# Nanobody design review: chemoreceptor zinc-binding domain-containing protein

The target is a chemoreceptor zinc-binding domain-containing protein from a Paracoccaceae bacterium.

Target sequence: MEQFDRQDLDVQIQQALGTHGALKHKLRDAVENGRLPRPAHAIATDCACKFGKWLHHLKSDQSVARSPHYRAVVNAHSGFHRAAGRVARLVEDGRPDRAAEMLNELGYRQASDVLMAEMQAWRRSI

Starting nanobody, numbered sequentially along the chain: QVQLVESGGGLVQAGGSLRLSCAASGSILSTNYVGWYRQAPGKQRELVAAISSTGITGYADSVKGRFTLSRDNAKNTVYLQMNSLKPEDTAVYYCNVGFGGDYWGQGTQVTVSS

Here is the predicted structure of the unmutated complex.
């Protein structure tokens, strides 16, 4: 039976909070510059990122996989990448002004805020 | 296949209220992010309210203070209480699971007369 140390979980979630902030910054810069560092479909794909791979690995630990906090973070992480991908698609399609508007709309804002809030809630439950 | 069923739409005078319901079998609404979207004729579908699995809510600026989301986990149902309705709120309202993807209901018509 695989058991993850509580401190290791907290450290990984803390690192993910920082990575989330960095990704938001990079996406805003790409919208302002009109150029993506990666294709929009890659930005939309949560399983390619380090945090997404780590989340997938945790499914093998039954005590973690059953947590509503883990499930909430998995869900919100996928949702954030989907929302970010929609913004990135607009940049790719030559519509950076519309992409800038979308960064301020409920769909993107809520996806970002929910992911951050769910990660912080998960840390508190550990 | 997951089915989401919206209900509670109808015709109401400006200033009135309606309560929309979104029901599903199983626990999909209690374990997922749920959004209410609306689409007026000739317009793009827009997210107006959303609730996370842990109860974190968000609202579009156009409805903030007038619309309230809630969830009843025992009934696997999400509600949208719409108060102080305006003619510009007229639209088909859709329940969604999946951050604008995955699962959609068939929609319920809301018509606000002046």

All structures and binding effects described here are predicted by computation, and none has been measured.

## CDR1 and the far end of CDR2

The binding prediction for the first mutant, N32L with Y33F in the binder's CDR1, is a large loss. Asn32 hydrogen-bonds to the target's Asn75, whereas leucine can only rest against it. Phe33 lies on the target's Gln110 and Val114 just as the tyrosine does. The missing hydrogen bond is a plausible cost, though its effect cannot be separated from that of removing the tyrosine hydroxyl. The starting design remains the reference, the best design so far and the one on which each new mutant is built.

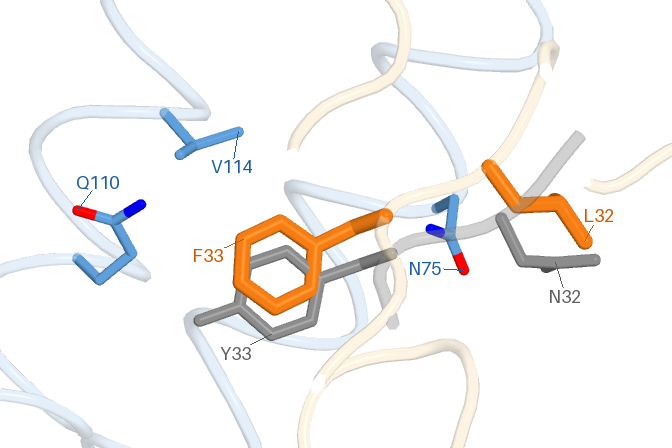
N32L and Y33F, with old side chains in gray, new ones in orange, and the target's Asn75, Gln110 and Val114 in blue. Here and below, any dashes link polar atoms that lie close in one sampled model; the text counts only contacts that most of the models share.

With G58M and Y59L in CDR2, the modelled association seems to deteriorate sharply. In the reference, Gly58 grazes the target's Leu106 and Gln110, and Tyr59 its Leu106 and Arg109. The mutant cannot be placed reliably, so its contacts are unknown. Methionine may need more room than the glycine site offers. Neither change is kept.

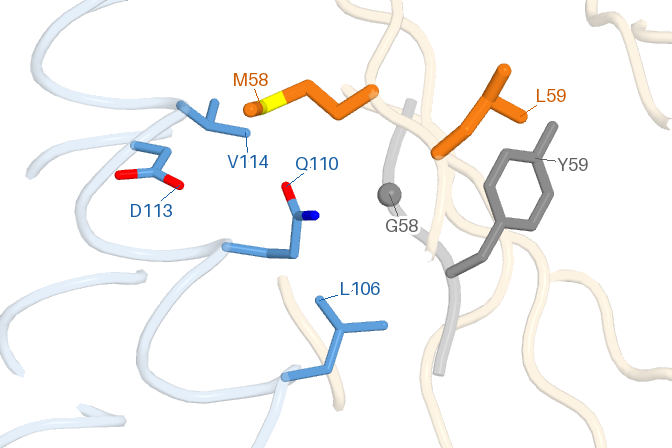
G58M and Y59L beside the target's Leu106, Gln110, Asp113 and Val114.

## CDR1 and CDR3 along the target's Asn75 to Arg86

Compared with the reference, the binder carrying N32H and D102H shows a loss of predicted affinity. His32 still hydrogen-bonds to the target's Asn75, but His102 gives up the salt bridge between Asp102 and the target's Arg82. The backbone hydrogen bond linking binder Phe99 to target Arg86 also disappears. The cost may therefore lie in CDR3, where a mostly neutral histidine is a poor substitute for a carboxylate.

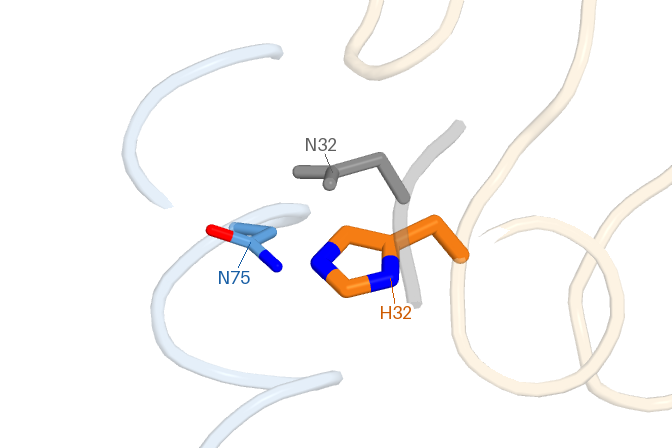
N32H next to the target's Asn75.

The mutant combining S52A and F99L is computed to be strongly detrimental. In the reference, Ser52 touches the target's Val114 and hydrogen-bonds to its Glu118, while Phe99 covers the target's Ala76, Gly79 and Ala111. Such small residues leave a surface that plausibly suits a broad ring better than leucine. No dependable pose emerges to test that idea, and both changes are dropped.

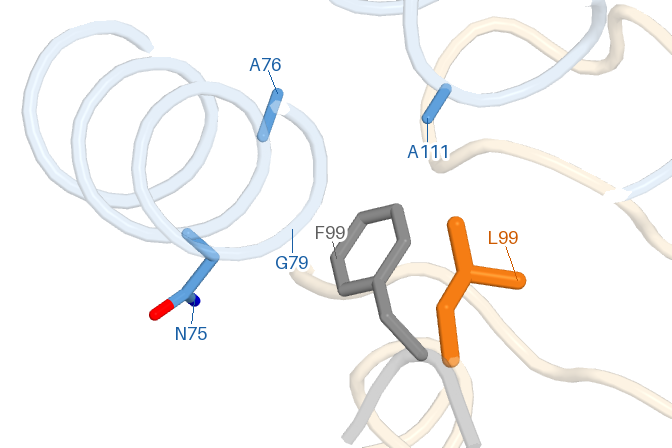
F99L among the target's Asn75, Ala76, Gly79 and Ala111.

With G98R and F99M in place, the binder is expected to bind much worse. Gly98 has a backbone hydrogen bond with the target's Arg82, so an arginine here could bring like charges together, while methionine removes the neighbouring aromatic ring. Both explanations are inferences from the reference, because the mutant's position on the target is uncertain.

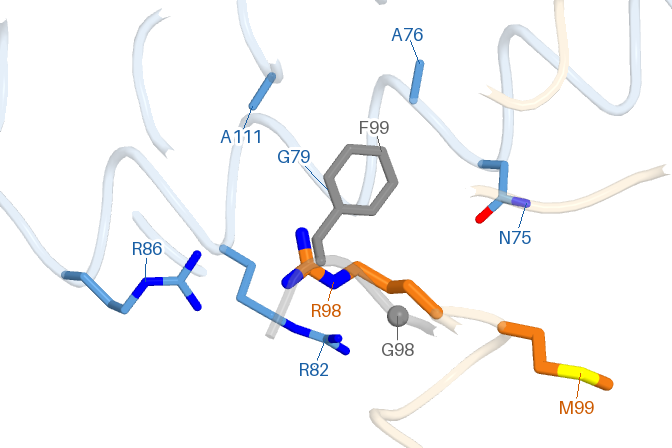
G98R and F99M laid onto the earlier design's pose, near the target's Asn75, Gly79, Arg82 and Arg86.

The computed call for N32D with G101I is a loss. Asp32 preserves the hydrogen bond to the target's Asn75, and Ile101, like the glycine, only brushes the target's Arg82. The differences appear elsewhere: binder Thr54 leaves target Glu118, and binder Phe99 loses its backbone bond with target Arg86. The binder may sit differently, but the local contacts do not say why.

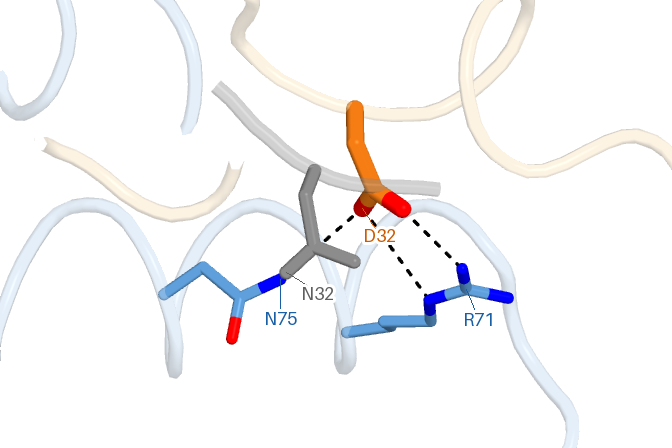
N32D beside the target's Arg71 and Asn75.

With F99V and D102I, predicted association falls steeply. These changes remove the ring that covers the target's Ala76, Gly79 and Ala111, together with the charge that pairs with its Arg82. No trustworthy complex results, and either removal could be responsible. The starting design is still the reference.

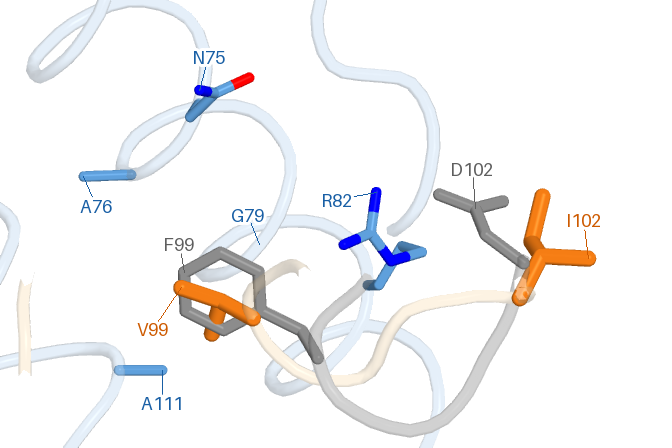
F99V and D102I with the target's Ala76, Gly79, Arg82 and Ala111.

## The loops around the target's Gln110, Val114 and Glu118

Relative to the reference, the binder carrying Y33A and S53T gains predicted affinity. Ala33 gives up the tyrosine's contact with the target's Gln110 but still meets its Val114. Ser53 scarcely reaches the target's Glu118, whereas threonine, with its extra methyl group, both packs against it and hydrogen-bonds to it. The binder's Ser52 and Thr54 lose their own bonds to that glutamate.

In CDR1, Thr31 gains contact with the target's Arg71 and a backbone hydrogen bond with its Asn75, against which binder Asn32 now packs too. Removing the bulky tyrosine may let the loops settle differently, although neither change is tested alone. Both carry forward in the new reference.

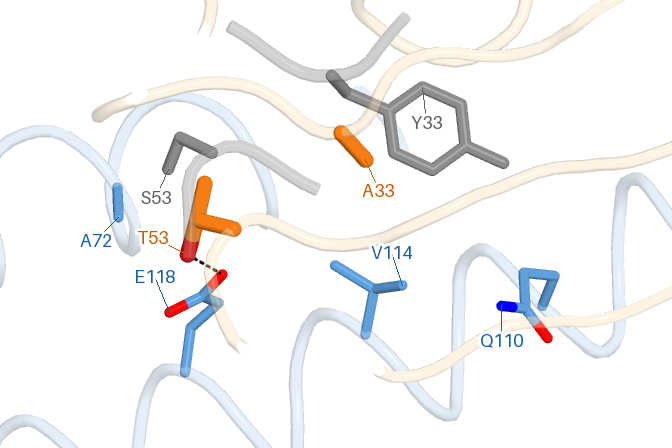
Y33A and S53T near the target's Ala72, Gln110, Val114 and Glu118.

For I56L with G98N, the computed verdict is beneficial. Ile56 only skims the target, while Leu56 lies against its Asp113 and Val114 and forms a backbone hydrogen bond with its Gln110. Branching farther from the backbone may fit this helix better. Asn98 keeps the backbone bond with the target's Arg82 and adds contact with its Asn75. Binder Ala33 slips away from target Val114, but the pair is favored overall and joins the reference.

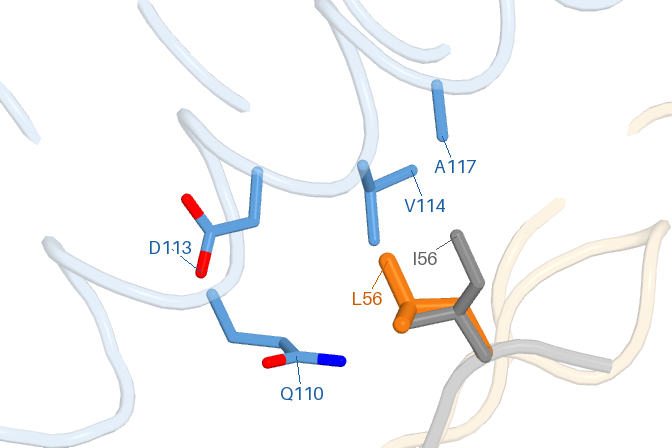
I56L against the target's Gln110, Asp113, Val114 and Ala117.

Once T53A and F99Y are introduced, the binder is predicted to bind far worse. Alanine loses Thr53's hydrogen bonding and packing with the target's Glu118. Phe99, which in this reference sits on the target's Gln110, Ala111 and Val114, becomes a tyrosine that retains only Val114, and its backbone bond moves from target Arg86 to Arg82. CDR1 also loses its hydrogen bonds to the target's Asn75. New contacts, including a salt bridge from binder Asp61 to target Arg109, suggest a shifted pose that does not repay these losses.

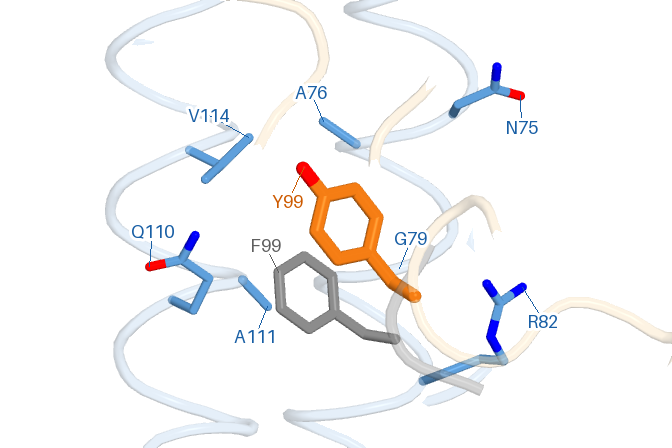
F99Y among the target's Gly79, Arg82, Gln110, Ala111 and Val114.

The prediction for G58L with F99M is a large loss of binding. Leucine adds bulk near the target's Leu106 and Gln110, and a flexible methionine replaces the ring on its Gln110, Ala111 and Val114. The mutant has no reliable pose, as with the earlier mutants that put methionine at either binder position.

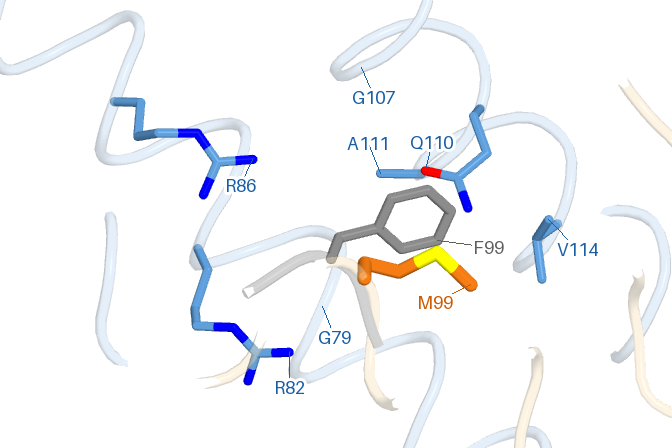
F99M with the target's Arg82, Arg86, Gln110, Ala111 and Val114.

With A33F and F99T, the modelled association appears much weaker. Binder position 33, where alanine is only just in reach of the target's Val114, regains a ring, while position 99 trades its ring for a small polar side chain. The new contacts cannot be established, but an aromatic residue in CDR1 apparently does not substitute for the one in CDR3.

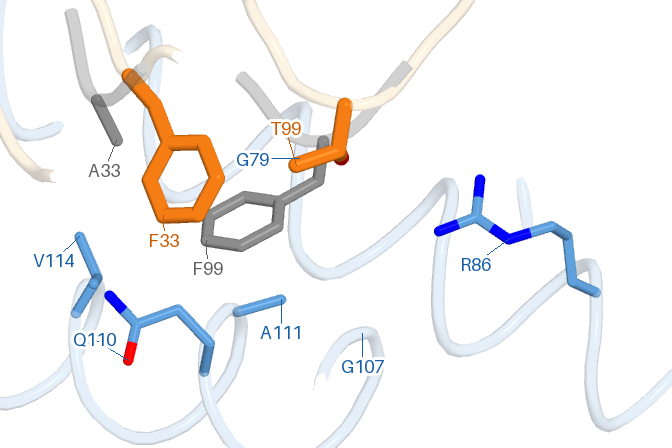
A33F and F99T near the target's Gly79, Gln110, Ala111 and Val114.

Against the reference, the binder carrying L56N and G101E shows a large drop in computed affinity. Asn56 loses leucine's packing on the target's Asp113 and Val114 and the backbone bond with its Gln110. Glu101 remains at the fringe of the target's Arg82 and forms no salt bridge. Asparagine is close to leucine in size, which hints that nonpolar character matters at position 56, though replacing the glycine may also cost.

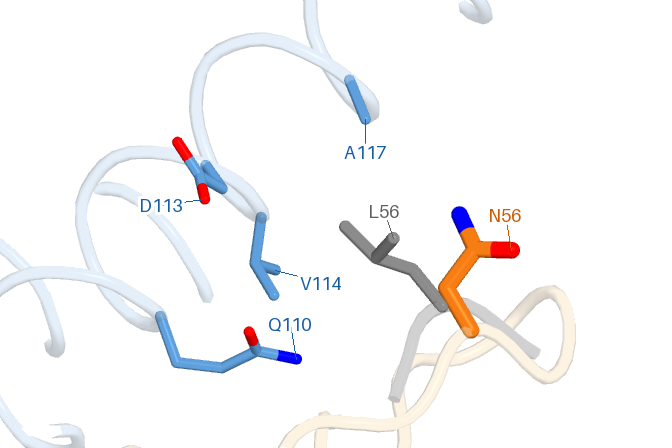
L56N beside the target's Gln110, Asp113, Val114 and Ala117.

The mutant with L29F and S52G is predicted to be beneficial. Neither leucine nor phenylalanine at binder position 29 makes a lasting target contact, and Gly52 has less contact with the target's Val114 than serine does. Binder Thr54 gains packing on target Ala117, while binder Leu56 loses it on Val114. Glycine may let CDR2 adjust its shape, but the contacts do not really explain the gain. Both changes enter the reference.

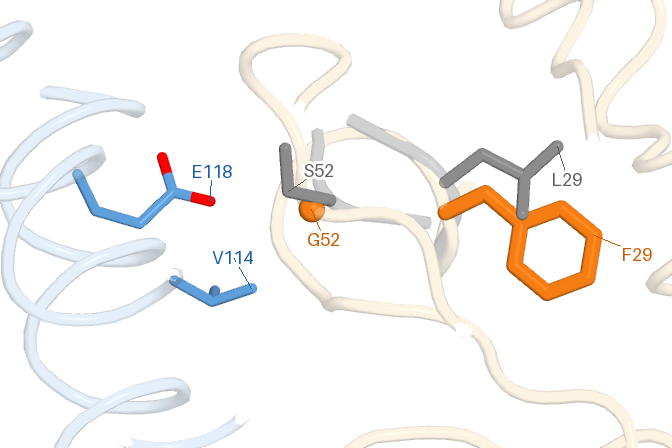
S52G and L29F, shown with the target's Val114 and Glu118.

## Binder positions 56 to 59 and CDR3

With Y59F and F99L in place, weaker binding is expected. Binder position 59 stays peripheral with or without its hydroxyl. Leu99 still meets the target's Gln110 and Ala111, but loses the contact with its Val114 and the backbone bond with its Arg86. Leucine seems to fill only part of the ring's site, and a new contact between binder Ala50 and target Gln110 does not compensate.

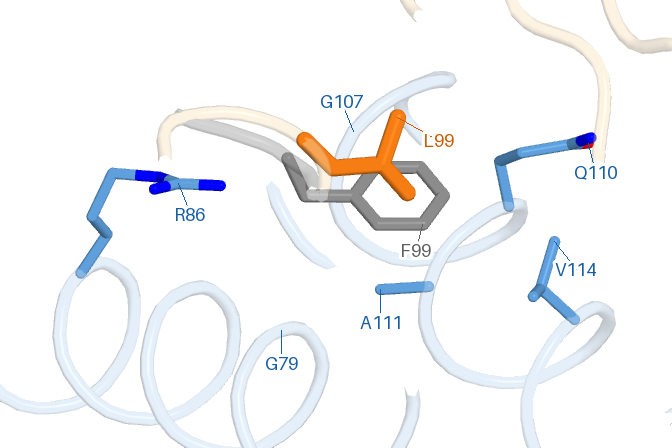
F99L among the target's Arg86, Gln110, Ala111 and Val114.

The modelled binding call for L56E with G58S is a loss. Ser58 gains packing and a hydrogen bond with the target's Gln110, but Glu56 loses leucine's backbone bond with that residue and its contact with the target's Asp113. Binder Thr54 also leaves target Ala117, although binder Ala33 returns to target Val114. A carboxylate near Asp113 is plausibly unwelcome, and any benefit from the serine remains unproven.

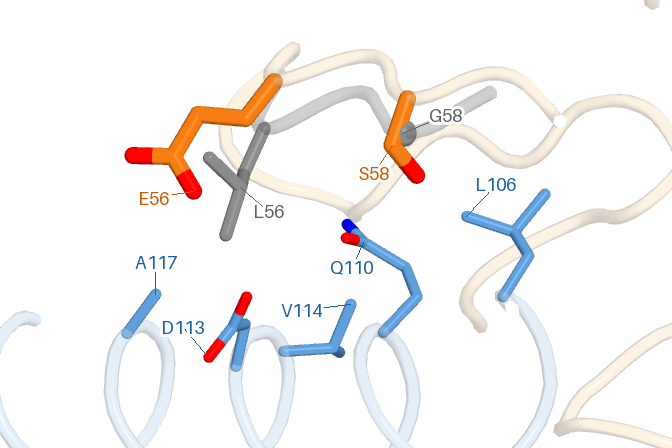
L56E and G58S alongside the target's Leu106, Gln110, Asp113 and Ala117.

With T57Y and F99Y, computed association deteriorates greatly. Tyr57, like the threonine, hardly engages the target's Gln110. Tyr99 looks well connected: it touches the target's Gly79, Gln110 and Ala111, keeps the Arg86 bond and hydrogen-bonds to the Gln110 backbone, though it leaves Val114. Elsewhere, binder Leu56 and Gly100 gain contacts, Thr53 and Thr54 lose packing, and Asn98 loses a hydrogen bond to the backbone of target Asn75. This mixed exchange does not account for so large a loss.

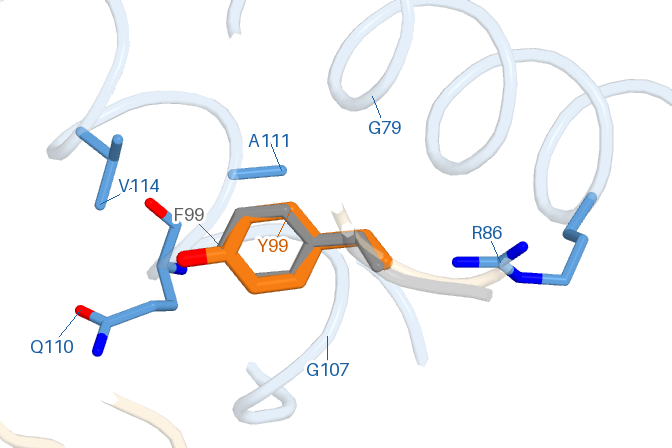
F99Y with the target's Gly79, Arg86, Gln110, Ala111 and Val114.

Compared with the reference, the binder carrying L56G and G101D has far lower predicted affinity. Glycine removes the side chain that rests on the target's Asp113, and aspartate replaces a CDR3 glycine near its Arg82. The pose is too uncertain to show whether lost packing or altered loop shape is responsible, and the reference stands.

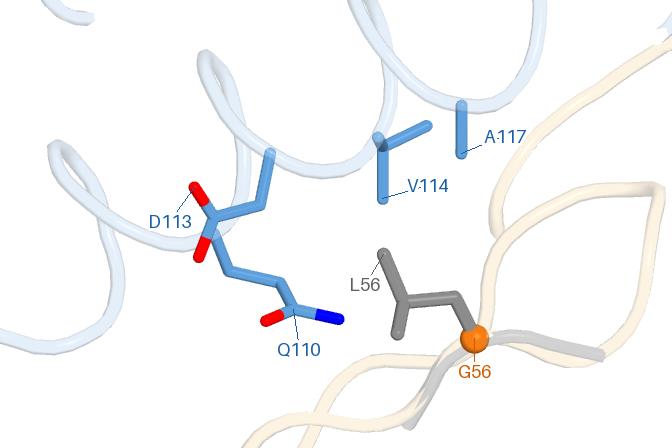
L56G laid onto the earlier design's pose, beside the target's Gln110, Asp113, Val114 and Ala117.

## The whole interface

The best design carries L29F, Y33A, S52G, S53T, I56L and G98N. It is predicted to bind far better than the starting nanobody, with a confidently modelled interface.

Final sequence: QVQLVESGGGLVQAGGSLRLSCAASGSIFSTNAVGWYRQAPGKQRELVAAIGTTGLTGYADSVKGRFTLSRDNAKNTVYLQMNSLKPEDTAVYYCNVNFGGDYWGQGTQVTVSS

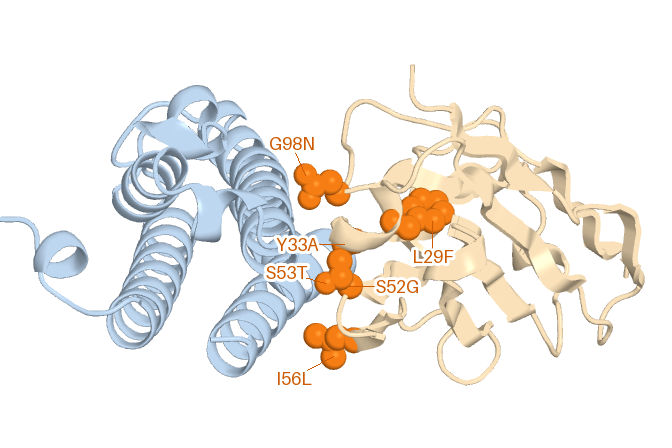
The final complex, with the target in pale blue, the binder in pale orange and side chains that differ from the start as orange spheres.

The predictions favor an aromatic anchor on the target's helices, flanked by hydrogen bonds. Binder Phe99 supplies that anchor, lying on the target's Gln110, Ala111 and Val114 with a backbone bond to its Arg86. The binder's Thr31, Asn32 and Asn98 gather around target Asn75, suggesting that compact, neutral polar residues suit this side, and Asn98 also has a backbone bond with target Arg82.

In CDR2, the favored arrangement has Thr53 bonding to the target's Glu118, Thr54 resting on its Ala117 and Glu118, and a nonpolar Leu56 along its Gln110 and Asp113. Framework Leu47 covers target Leu106. Small residues at binder positions 33 and 52 accompany predicted gains.

The predictions disfavor replacing binder Phe99 with leucine, methionine, valine, threonine or even tyrosine, and replacing Leu56 with asparagine, glutamate or glycine. Every mutant that alters the binder's Asn32, Gly58, Gly101 or Asp102 also fares worse. Because all changes come in pairs, these preferences are inferences, and the best supported is to keep phenylalanine at position 99.